# Fitting an antibody to a helical face of a VRR-NUC protein

The surface this antibody covers is mostly helix, lying near the start of the target chain and running into a short loop. It mixes hydrophobic patches with amide and charged side chains. The target is a VRR-NUC domain-containing protein from an unclassified Pedobacter, possibly just one domain of it, and the binder is an antibody Fv with a heavy and a light chain.

Target sequence: MEFRDQSEVAIQSKAYVNLWNNRPDLRGRVFAINNNSQNSIKGALNKSMGVLPGVADMAFILNNGGILWIEWKTPTGSQSKQQIEWEKTITQLGHTYVIVHSEQEFLLVIDQYNA

Starting design: VH: QVQLQQSGAELVKPGASVKLSCKASGYTFTKYYMYWVKQRPGQGLEWIGEIYPKNGNTNFNEKFKSKATLTVDKSSSTAYMQLSSLTSEDSAVYYCTRFSSSGYWGQGTLVTVSA VL: DIQMTQSPASLSVSVGETVTITCRASENVGYFLAWYQQKQGKSPQLLVYAALFLADGVPSRFSGSGSGTQYSLKINSLQSEDFGSYYCQHNGYYSATFGGGTKLEIK

The predicted pose of the binder on its target:
């Protein structure tokens, strides 16, 4: 059974709730990617629909038409092997991937790339 | 330090209009929504609407869509709410607020509608 | 059109007791849920945001819990300064609907 760390889910949700209510220009441009499989019937359906472990947790559609890929971790969390491999793959293809550990880091990254 | 300073109490006659102000300081006014909330004496809180100061876009509680008009003056970092066709039901305290994880509220403006 | 049903409407308790206030949403609101305290004559103050997280400066005797359609605010070891009104709020998707409030009175 694969579960995403519930602390990560809570931290990401906290940041997104605040972003939604405070950053009107970002509504619809920042969104979560379902990258979590479960060992239930719902989990099996998700896998057959293309839910893929290791993909970033969020995407941010940039002003220049690019996409910033955002991975959430707790303050002490580290990437899984699948996440490291996916980051390597997309970075080699020229895409940008960042890891954030807090709402503060998330907002700094958002503001940096929203230039 | 973030502050929301609201205009003083208003005593007005039925049928008149009133314009309330909320001056923001301590943050970038155009970056965040400003919300307005109504509270009649001894009653709960009601959301009126929100305005994005950068472009003036608004969303309203349907109940207040024909009652309230929201505007901003970016040069003075001030949000305004005009209430029209006042009745005794409009007698209340009105708050401006910036909903966030830190929770910033104005001190409230009492409006009393009396013949 | 999300409705927030808060219970109880009022509660009379002694200092030192534990209080639980509940809020039921008409549909799943996820983490788009906040709790406020309002003392008489003052502006509301944020206690909990995103359902679970204490706002800065809020004592640890307060806690938020719940998910989906049912949420709770718990106050452990009630203090005399905790009396007042408490409101839940849904704050997502162009909406800021408040619950009807809970008046907490100290015996």
């Amino acid at each position: 059974m694969e579960f995403r760390d519930q602390s990560e889910v809570a931290i990401q949700s906290k940041a997104y709730v605040n972003l939604w209510n405070n950053r009107p220009d970002l509504r619809g441009r920042v969104f979560a990617i379902n990258n979590n499989s479960q060992n239930s019937i719902k989990g099996a359906l998700n896998k057959s629909m293309g839910v893929l472990p290791g993909v970033a947790d969020m995407a941010f559609i940039l002003n220049n038409g690019g996409i910033l890929w955002i991975e959430w971790k707790t303050p002490t969390g580290s990437q899984s092997k699948q996440q490291i491999e996916w980051e390597k793959t997309i970075t080699q293809l020229g895409h940008t991937y960042v890891i954030v550990h807090s709402e503060q880091e998330f907002l700094l990254v958002i503001d940096q790339y929203n230039a | 330090q973030v502050q929301l300073q609201q205009s003083g109490a208003e005593l007005v006659k039925p049928g008149a209009s009133v314009k309330l102000s909320c001056k923001a300081s301590g943050y970038t006014f155009t970056k965040y929504y400003m919300y307005w909330v109504k509270q009649r004496p001894g009653q709960g809180l009601e959301w009126i609407g929100e305005i994005y100061p950068k472009n003036g876009n608004t969303n309203f509680n349907e109940k207040f869509k024909s009652k309230a008009t929201l505007t901003v003056d970016k040069s003075s970092s001030t949000a305004y709410m005009q209430l029209s066709s006042l009745t005794s039901e409009d007698s209340a305290v009105y708050y401006c607020t910036r909903f966030s994880s830190s929770g910033y509220w104005g001190q409230g403006t009492l409006v009393t509608v009396s013949a | 059109d999300i409705q927030m049903t808060q219970s109880p409407a009022s509660l009379s308790v002694s200092v030192g007791e534990t209080v639980t206030i509940t809020c039921r949403a008409s549909e799943n609101v996820g983490y788009f849920l906040a709790w406020y305290q309002q003392k008489q004559g003052k502006s509301p103050q944020l206690l909990v945001y995103a359902a679970l997280f204490l706002a800065d400066g809020v004592p640890s005797r307060f806690s938020g819990s719940g998910s989906g359609t049912q949420y709770s605010l718990k106050i452990n070891s009630l203090q005399s300064e905790d009396f007042g009104s408490y409101y839940c709020q849904h704050n997502g998707y162009y909406s800021a609907t408040f619950g009807g409030g809970t008046k907490l009175e100290i015996k």

Every structure here is computed, and so is the direction of each change in binding, with no measurement to confirm either. Residues are numbered sequentially along each chain, not by an antibody scheme, and binder residues are marked heavy or light. Each trial makes its replacements in the reference, the best design so far, and is judged against it.

## Trial 1: heavy Ser100→Gln + light Gly92→Leu

Heavy Ser100 in CDR-H3 grazes target Asn18 and Asn22, while light Gly92 in CDR-L3 grazes target Trp20 and Asn21. What happens when both side chains grow?

Predicted affinity falls, and the starting design remains the reference. The variant has no reliable pose, so no new contacts can be described. Crowding is possible, but it cannot be assigned to either position.

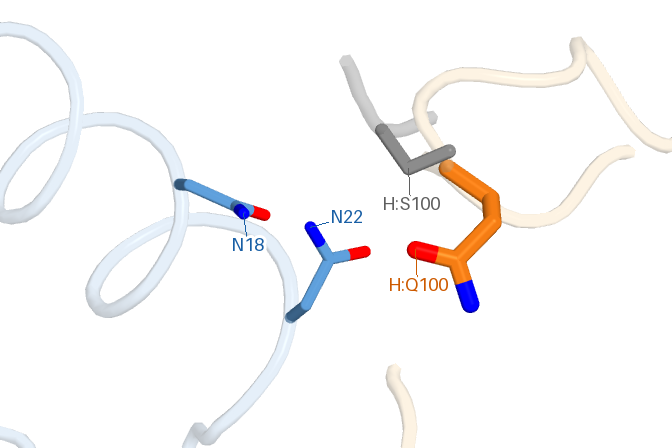
Heavy Ser100→Gln beside target Asn18 and Asn22, with the old side chain in gray, the new one in orange and target residues in blue. The close-ups each come from a single predicted structure, whose polar contacts are dashed; the description keeps to bonds found in a majority of the models.

## Trial 2: heavy Lys31→His

In CDR-H1, heavy Lys31 forms a salt bridge with target Asp111 and lies against the like-charged target Arg23. How does histidine fare between these opposite charges?

The calculation disfavors it, and lysine stays. The complex cannot be modelled with confidence. Histidine is shorter and mostly neutral, so losing the salt bridge may cost more than easing the repulsion gains.

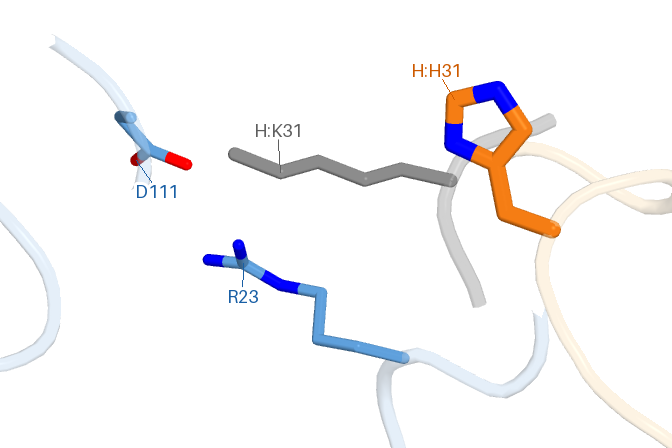
Heavy Lys31→His with target Arg23 and Asp111.

## Trial 3: light Asn91→Leu + light Gly92→Ser

Light Asn91 rests on target Asn21 and hydrogen-bonds to it through its own backbone, while light Gly92 only brushes target Trp20 and Asn21. What follows from rewriting these neighbors together?

Predicted affinity is much lower, and both replacements are dropped. No dependable pose emerges. Leucine may be a poor neighbor for the target's amide, or the loop may need glycine's flexibility, and this pair cannot separate the two explanations.

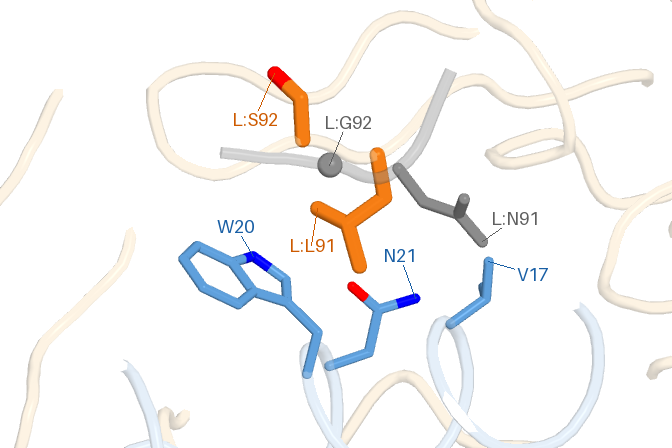
Light Asn91→Leu + light Gly92→Ser near target Val17, Trp20 and Asn21.

## Trial 4: heavy Tyr52→Lys + light Tyr49→His

Heavy Tyr52 in CDR-H2 lies on target Pro24. Light Tyr49, a framework residue, both packs against and hydrogen-bonds to target Lys14. How does the interface respond to exchanging these tyrosines?

The modelled interface deteriorates, leaving the reference unchanged. The binder's placement is too uncertain to read contacts from. Lysine lacks a flat ring to lay against proline and histidine has less reach than tyrosine, so either could contribute.

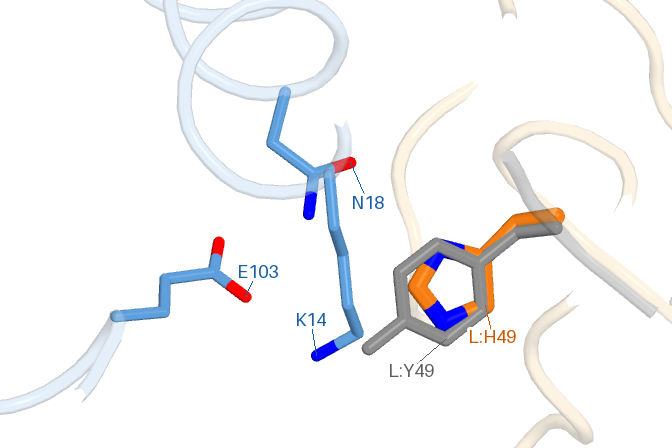
Light Tyr49→His with target Lys14, Asn18 and Glu103.

## Trial 5: heavy Ser101→Asp + light Phe32→Trp

Heavy Ser101 in CDR-H3 makes only glancing contact with target Asn18 and Glu103. Light Phe32 in CDR-L1 sits on target Tyr16, Val17 and Trp20. What do a negative charge and a larger ring bring?

Predicted affinity rises, and this variant becomes the reference. Heavy Asp101 packs against target Lys14 and Asn18, forms a salt bridge with the lysine, and hydrogen-bonds to the asparagine through both side chain and backbone. It also sits near the like-charged target Glu103. Light Trp32 covers the same residues as phenylalanine did.

Elsewhere, light Tyr49 gains packing on target Val17 and a hydrogen bond to target Asn21. Heavy Tyr35 loses its hydrogen bond to the target Asn21 backbone, heavy Glu50 its salt bridge to target Arg27, and heavy Phe99 its backbone bond to target Asn22. The new polar contacts plausibly outweigh these losses, though neither replacement is tested alone.

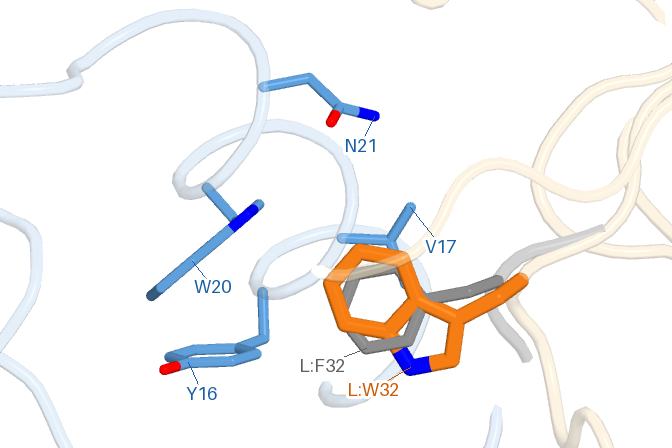
Light Phe32→Trp against target Tyr16, Val17, Trp20 and Asn21.

## Trial 6: heavy Tyr35→Ser

Heavy Tyr35 in CDR-H1 now just skims target Asn21 and Arg27. What is the effect of trimming it to serine?

The calculation favors the change, and heavy Ser35 joins the reference. The serine makes no lasting contact with the target. Light Tyr49 gains a hydrogen bond to the backbone of target Val17, while heavy Tyr33 loses its hydrogen bond to target Arg27 and heavy Asp101 its packing on target Lys14. These shifts do not clearly explain the gain, although removing an underused ring may let the binder settle differently.

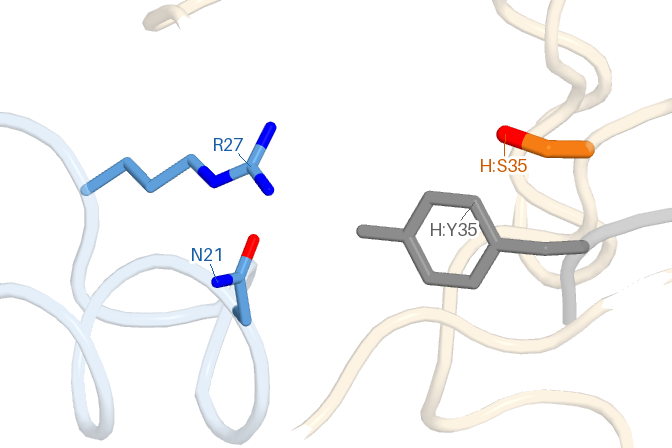
Heavy Tyr35→Ser near target Asn21 and Arg27.

## Trial 7: light Trp32→Phe + light Ala51→Val

Light Trp32 covers target Tyr16, Val17 and Trp20, whereas light Ala51 in CDR-L2 has no persistent target contact. How does restoring phenylalanine work out alongside a branched residue at position 51?

Predicted affinity is lower, so the reference stands. Light Phe32 keeps target Val17 and Trp20 but misses Tyr16, and light Val51 makes no stable contact. Heavy Asp101 packs on target Lys14 again, but light Tyr49 loses its bond to the target Val17 backbone, and light Tyr93 its backbone bond to target Trp20. The smaller ring may fill the patch less well, though valine could also disturb its own loop.

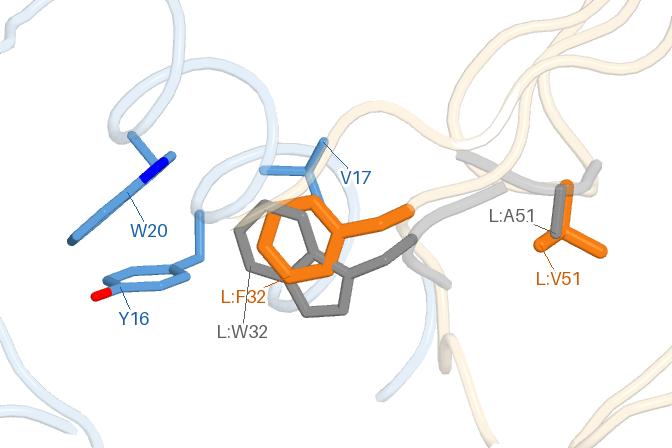
Light Trp32→Phe + light Ala51→Val with target Tyr16, Val17 and Trp20.

## Trial 8: light Gly92→Asp + light Tyr94→Phe

Both positions face target Trp20, which light Gly92 hardly meets and light Tyr94 leans on. What comes of adding a carboxylate to one and taking the hydroxyl from the other?

This pair is disfavored by the calculation and is set aside. Light Asp92 still only grazes the tryptophan, and light Phe94 has no consistent target contact. The lost packing is a likely cost, as is a charge placed beside an aromatic ring without an evident partner.

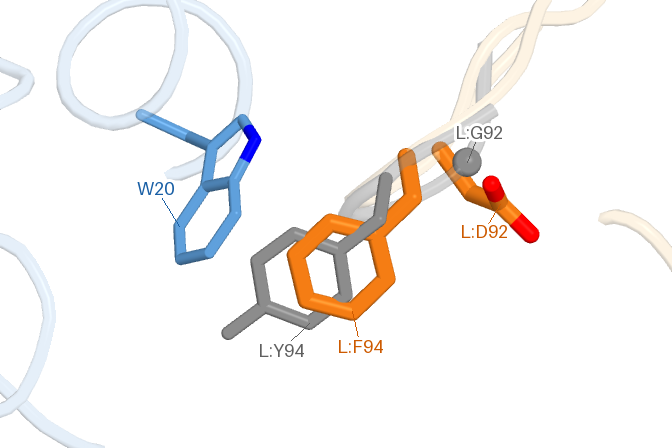
Light Gly92→Asp + light Tyr94→Phe beside target Trp20.

## Trial 9: light Asn91→Gln

In the current reference, light Asn91 hydrogen-bonds to target Asn21. What changes when its amide sits one carbon farther out?

The modelled interface improves, and light Gln91 is carried forward. It bonds to the same target asparagine, so the contacts alone do not account for the difference. The longer side chain may reach its partner with better geometry.

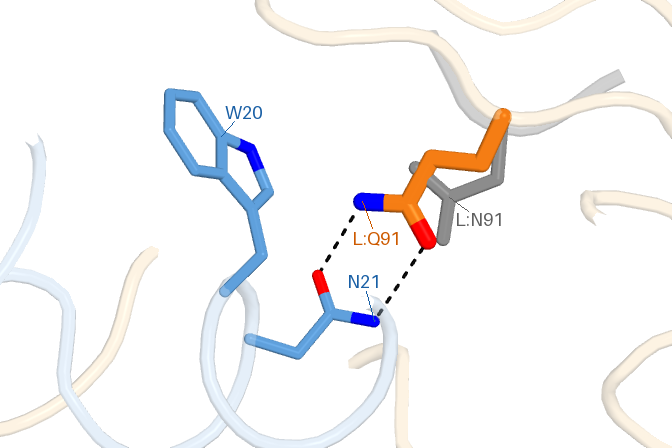
Light Asn91→Gln with target Trp20 and Asn21.

## Trial 10: heavy Tyr52→Leu + light Tyr49→Ser

Heavy Tyr52 rests on target Pro24. Light Tyr49 now lies across target Lys14, Val17 and Asn18, with hydrogen bonds to the Val17 backbone and to Asn21. How do an aliphatic side chain and a small hydroxyl compare with these rings?

Predicted affinity drops, and both tyrosines stay. Heavy Leu52 preserves the proline contact, but light Ser49 merely brushes target Lys14. Serine seems too short to supply tyrosine's packing and hydrogen bonds, making position 49 the likelier cause, though it is not isolated.

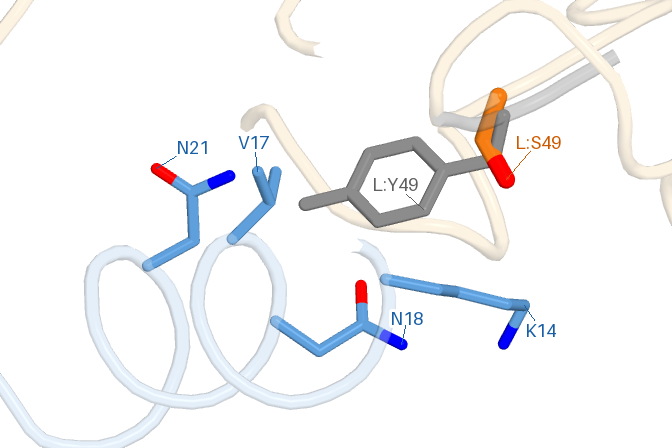
Light Tyr49→Ser facing target Lys14, Val17, Asn18 and Asn21.

## Trial 11: heavy Phe99→Asn

Heavy Phe99 in CDR-H3 has only marginal contact with target Asn21. How does an amide do in place of the ring?

Predicted affinity falls, and phenylalanine is retained. Heavy Asn99 is just as marginal a contact. Light Ala50 gains packing on target Val17, but heavy Asp101 loses its salt bridge to target Lys14 and its hydrogen bonds to target Asn18. The ring probably supports the loop shape that positions the aspartate.

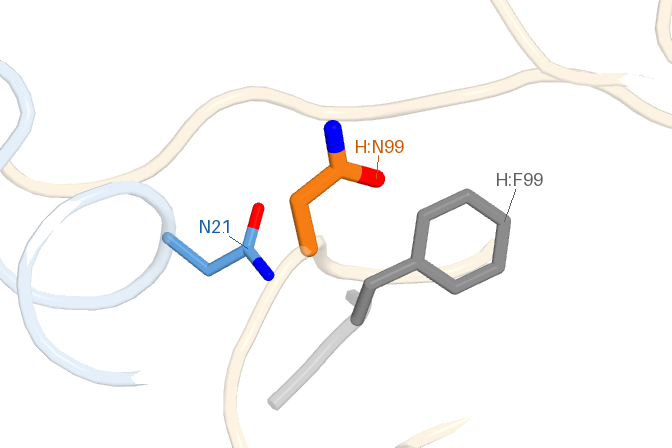
Heavy Phe99→Asn near target Asn21.

## Trial 12: heavy Tyr33→Ile + light Tyr31→Phe

Heavy Tyr33 in CDR-H1 packs against target Pro24 and Arg27, and light Tyr31 in CDR-L1 against target Val9, Ala10 and Ser13. What happens when both become purely hydrophobic?

The modelled interface deteriorates, and neither replacement is kept. Heavy Ile33 holds the proline but loses the arginine, while light Phe31 keeps target Ala10 and Ser13 but loses Val9. Each new side chain is shorter, and the reduced coverage may explain the result.

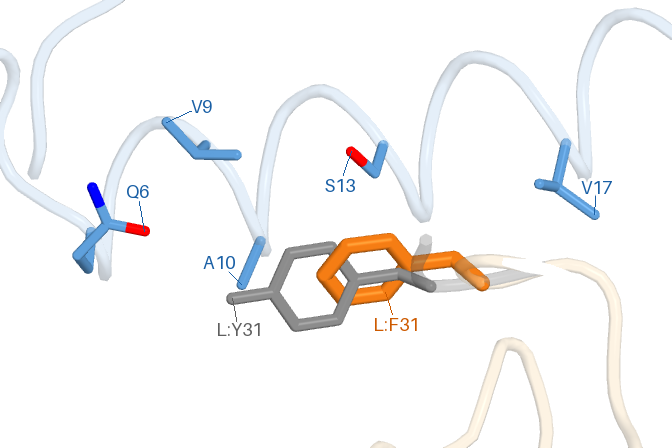
Light Tyr31→Phe along target Gln6, Val9, Ala10, Ser13 and Val17.

## Trial 13: heavy Tyr33→Trp + light Trp32→Phe

Heavy Tyr33 lies on target Pro24 and Arg27, and light Trp32 now lies on target Val17 and Trp20. What results from enlarging one ring and shrinking the other?

Predicted affinity falls sharply, so the reference holds. Heavy Trp33 keeps the same partners, and light Phe32 even adds target Tyr16, while heavy Asp101 loses its backbone bond to target Asn18. These contacts hardly explain so large a drop. They do show that touching more residues need not mean a better fit.

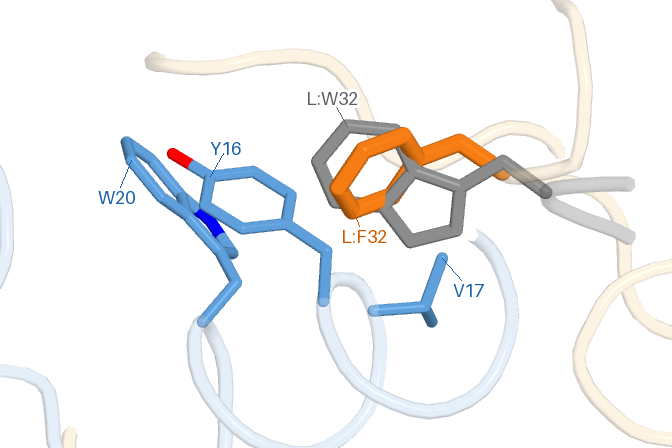
Light Trp32→Phe over target Tyr16, Val17 and Trp20.

## Trial 14: heavy Tyr32→Thr + light Trp32→Tyr

Heavy Tyr32 in CDR-H1 presses on target Asn22, and light Trp32 on target Val17 and Trp20. How do smaller, hydroxyl-bearing side chains perform here?

The calculation strongly disfavors them, and both are discarded. Heavy Thr32 stays on target Asn22 and adds a hydrogen bond to the target Asn21 backbone, while heavy Arg98 gains one to target Asn22. Light Tyr32, however, keeps only target Val17. The added bonds apparently fail to make up for lost aromatic surface, perhaps especially against target Trp20.

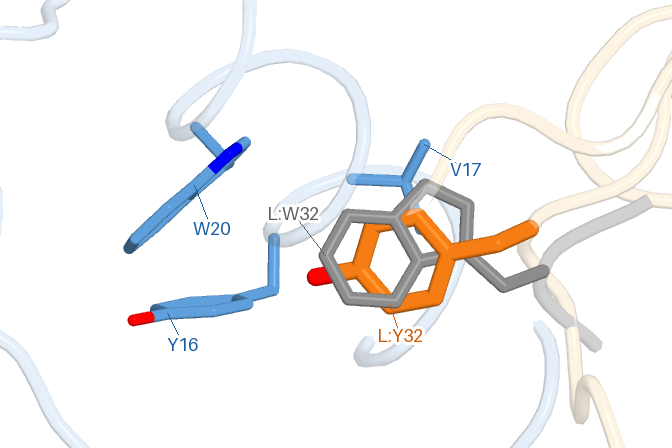
Light Trp32→Tyr with target Tyr16, Val17 and Trp20.

## Trial 15: light Ala50→Phe

Light Ala50 in CDR-L2 sits against target Lys14. What does a phenyl ring do at this contact?

Predicted affinity is far lower, and alanine stays. The variant yields no trustworthy pose. The likeliest reading is that the loop lies too close to the helix to accommodate a ring.

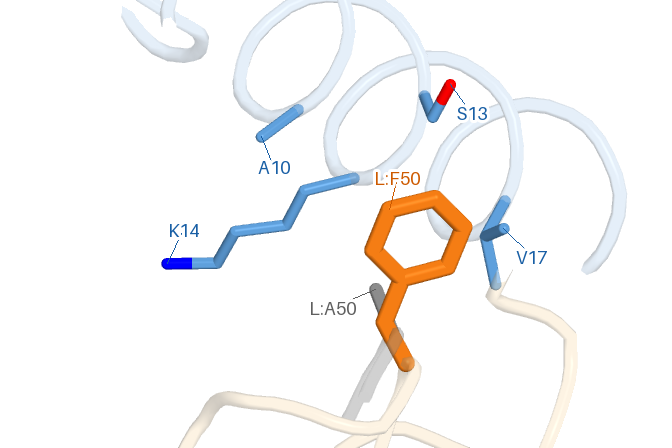
Light Ala50→Phe near target Ala10, Ser13, Lys14 and Val17.

## The resulting design

The best design overall is the reference set in trial 9, carrying heavy Tyr35→Ser + heavy Ser101→Asp + light Phe32→Trp + light Asn91→Gln. Its predicted affinity is far higher than that of the starting design, and its interface is modelled with confidence.

Final design: VH: QVQLQQSGAELVKPGASVKLSCKASGYTFTKYYMSWVKQRPGQGLEWIGEIYPKNGNTNFNEKFKSKATLTVDKSSSTAYMQLSSLTSEDSAVYYCTRFSDSGYWGQGTLVTVSA VL: DIQMTQSPASLSVSVGETVTITCRASENVGYWLAWYQQKQGKSPQLLVYAALFLADGVPSRFSGSGSGTQYSLKINSLQSEDFGSYYCQHQGYYSATFGGGTKLEIK

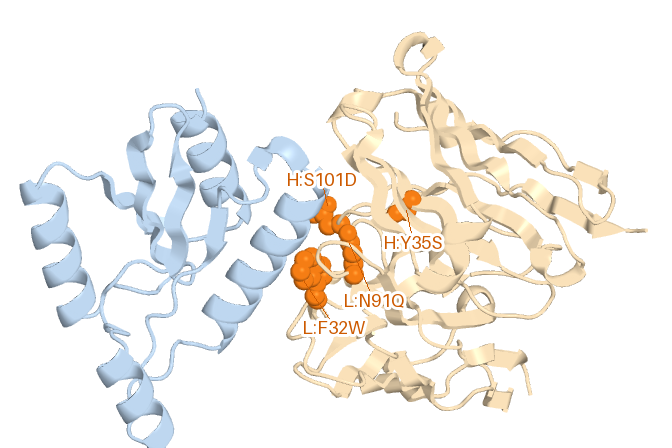
The whole final complex, with the target in pale blue, the binder in pale orange and side chains that differ from the start as orange spheres.

## What this target wants from a binder

The predictions favor aromatic cover along the helix. Light Tyr31 and Phe53 cover the stretch around target Ala10, light Trp32 meets target Val17 and Trp20, and light Tyr93 and Tyr94 also lie on Trp20. Heavy Tyr32 rests on target Asn22, and heavy Tyr33 and Tyr52 on target Pro24. Evidence for individual rings is tentative, since those tested change only in paired trials.

The polar center appears to suit partners with matching charge and reach: heavy Asp101 for target Lys14 and Asn18, light Gln91 for target Asn21, and light Tyr49 for both packing and hydrogen bonding. Away from direct contact, the calculation prefers a small serine at heavy 35 and phenylalanine over asparagine at heavy 99.

The predictions argue against a bulky ring at light 50 and, on the starting design, histidine at heavy 31. Every pair that replaces light Trp32, Tyr49 or Gly92, or heavy Tyr33, is also disfavored, so these residues are best left in place.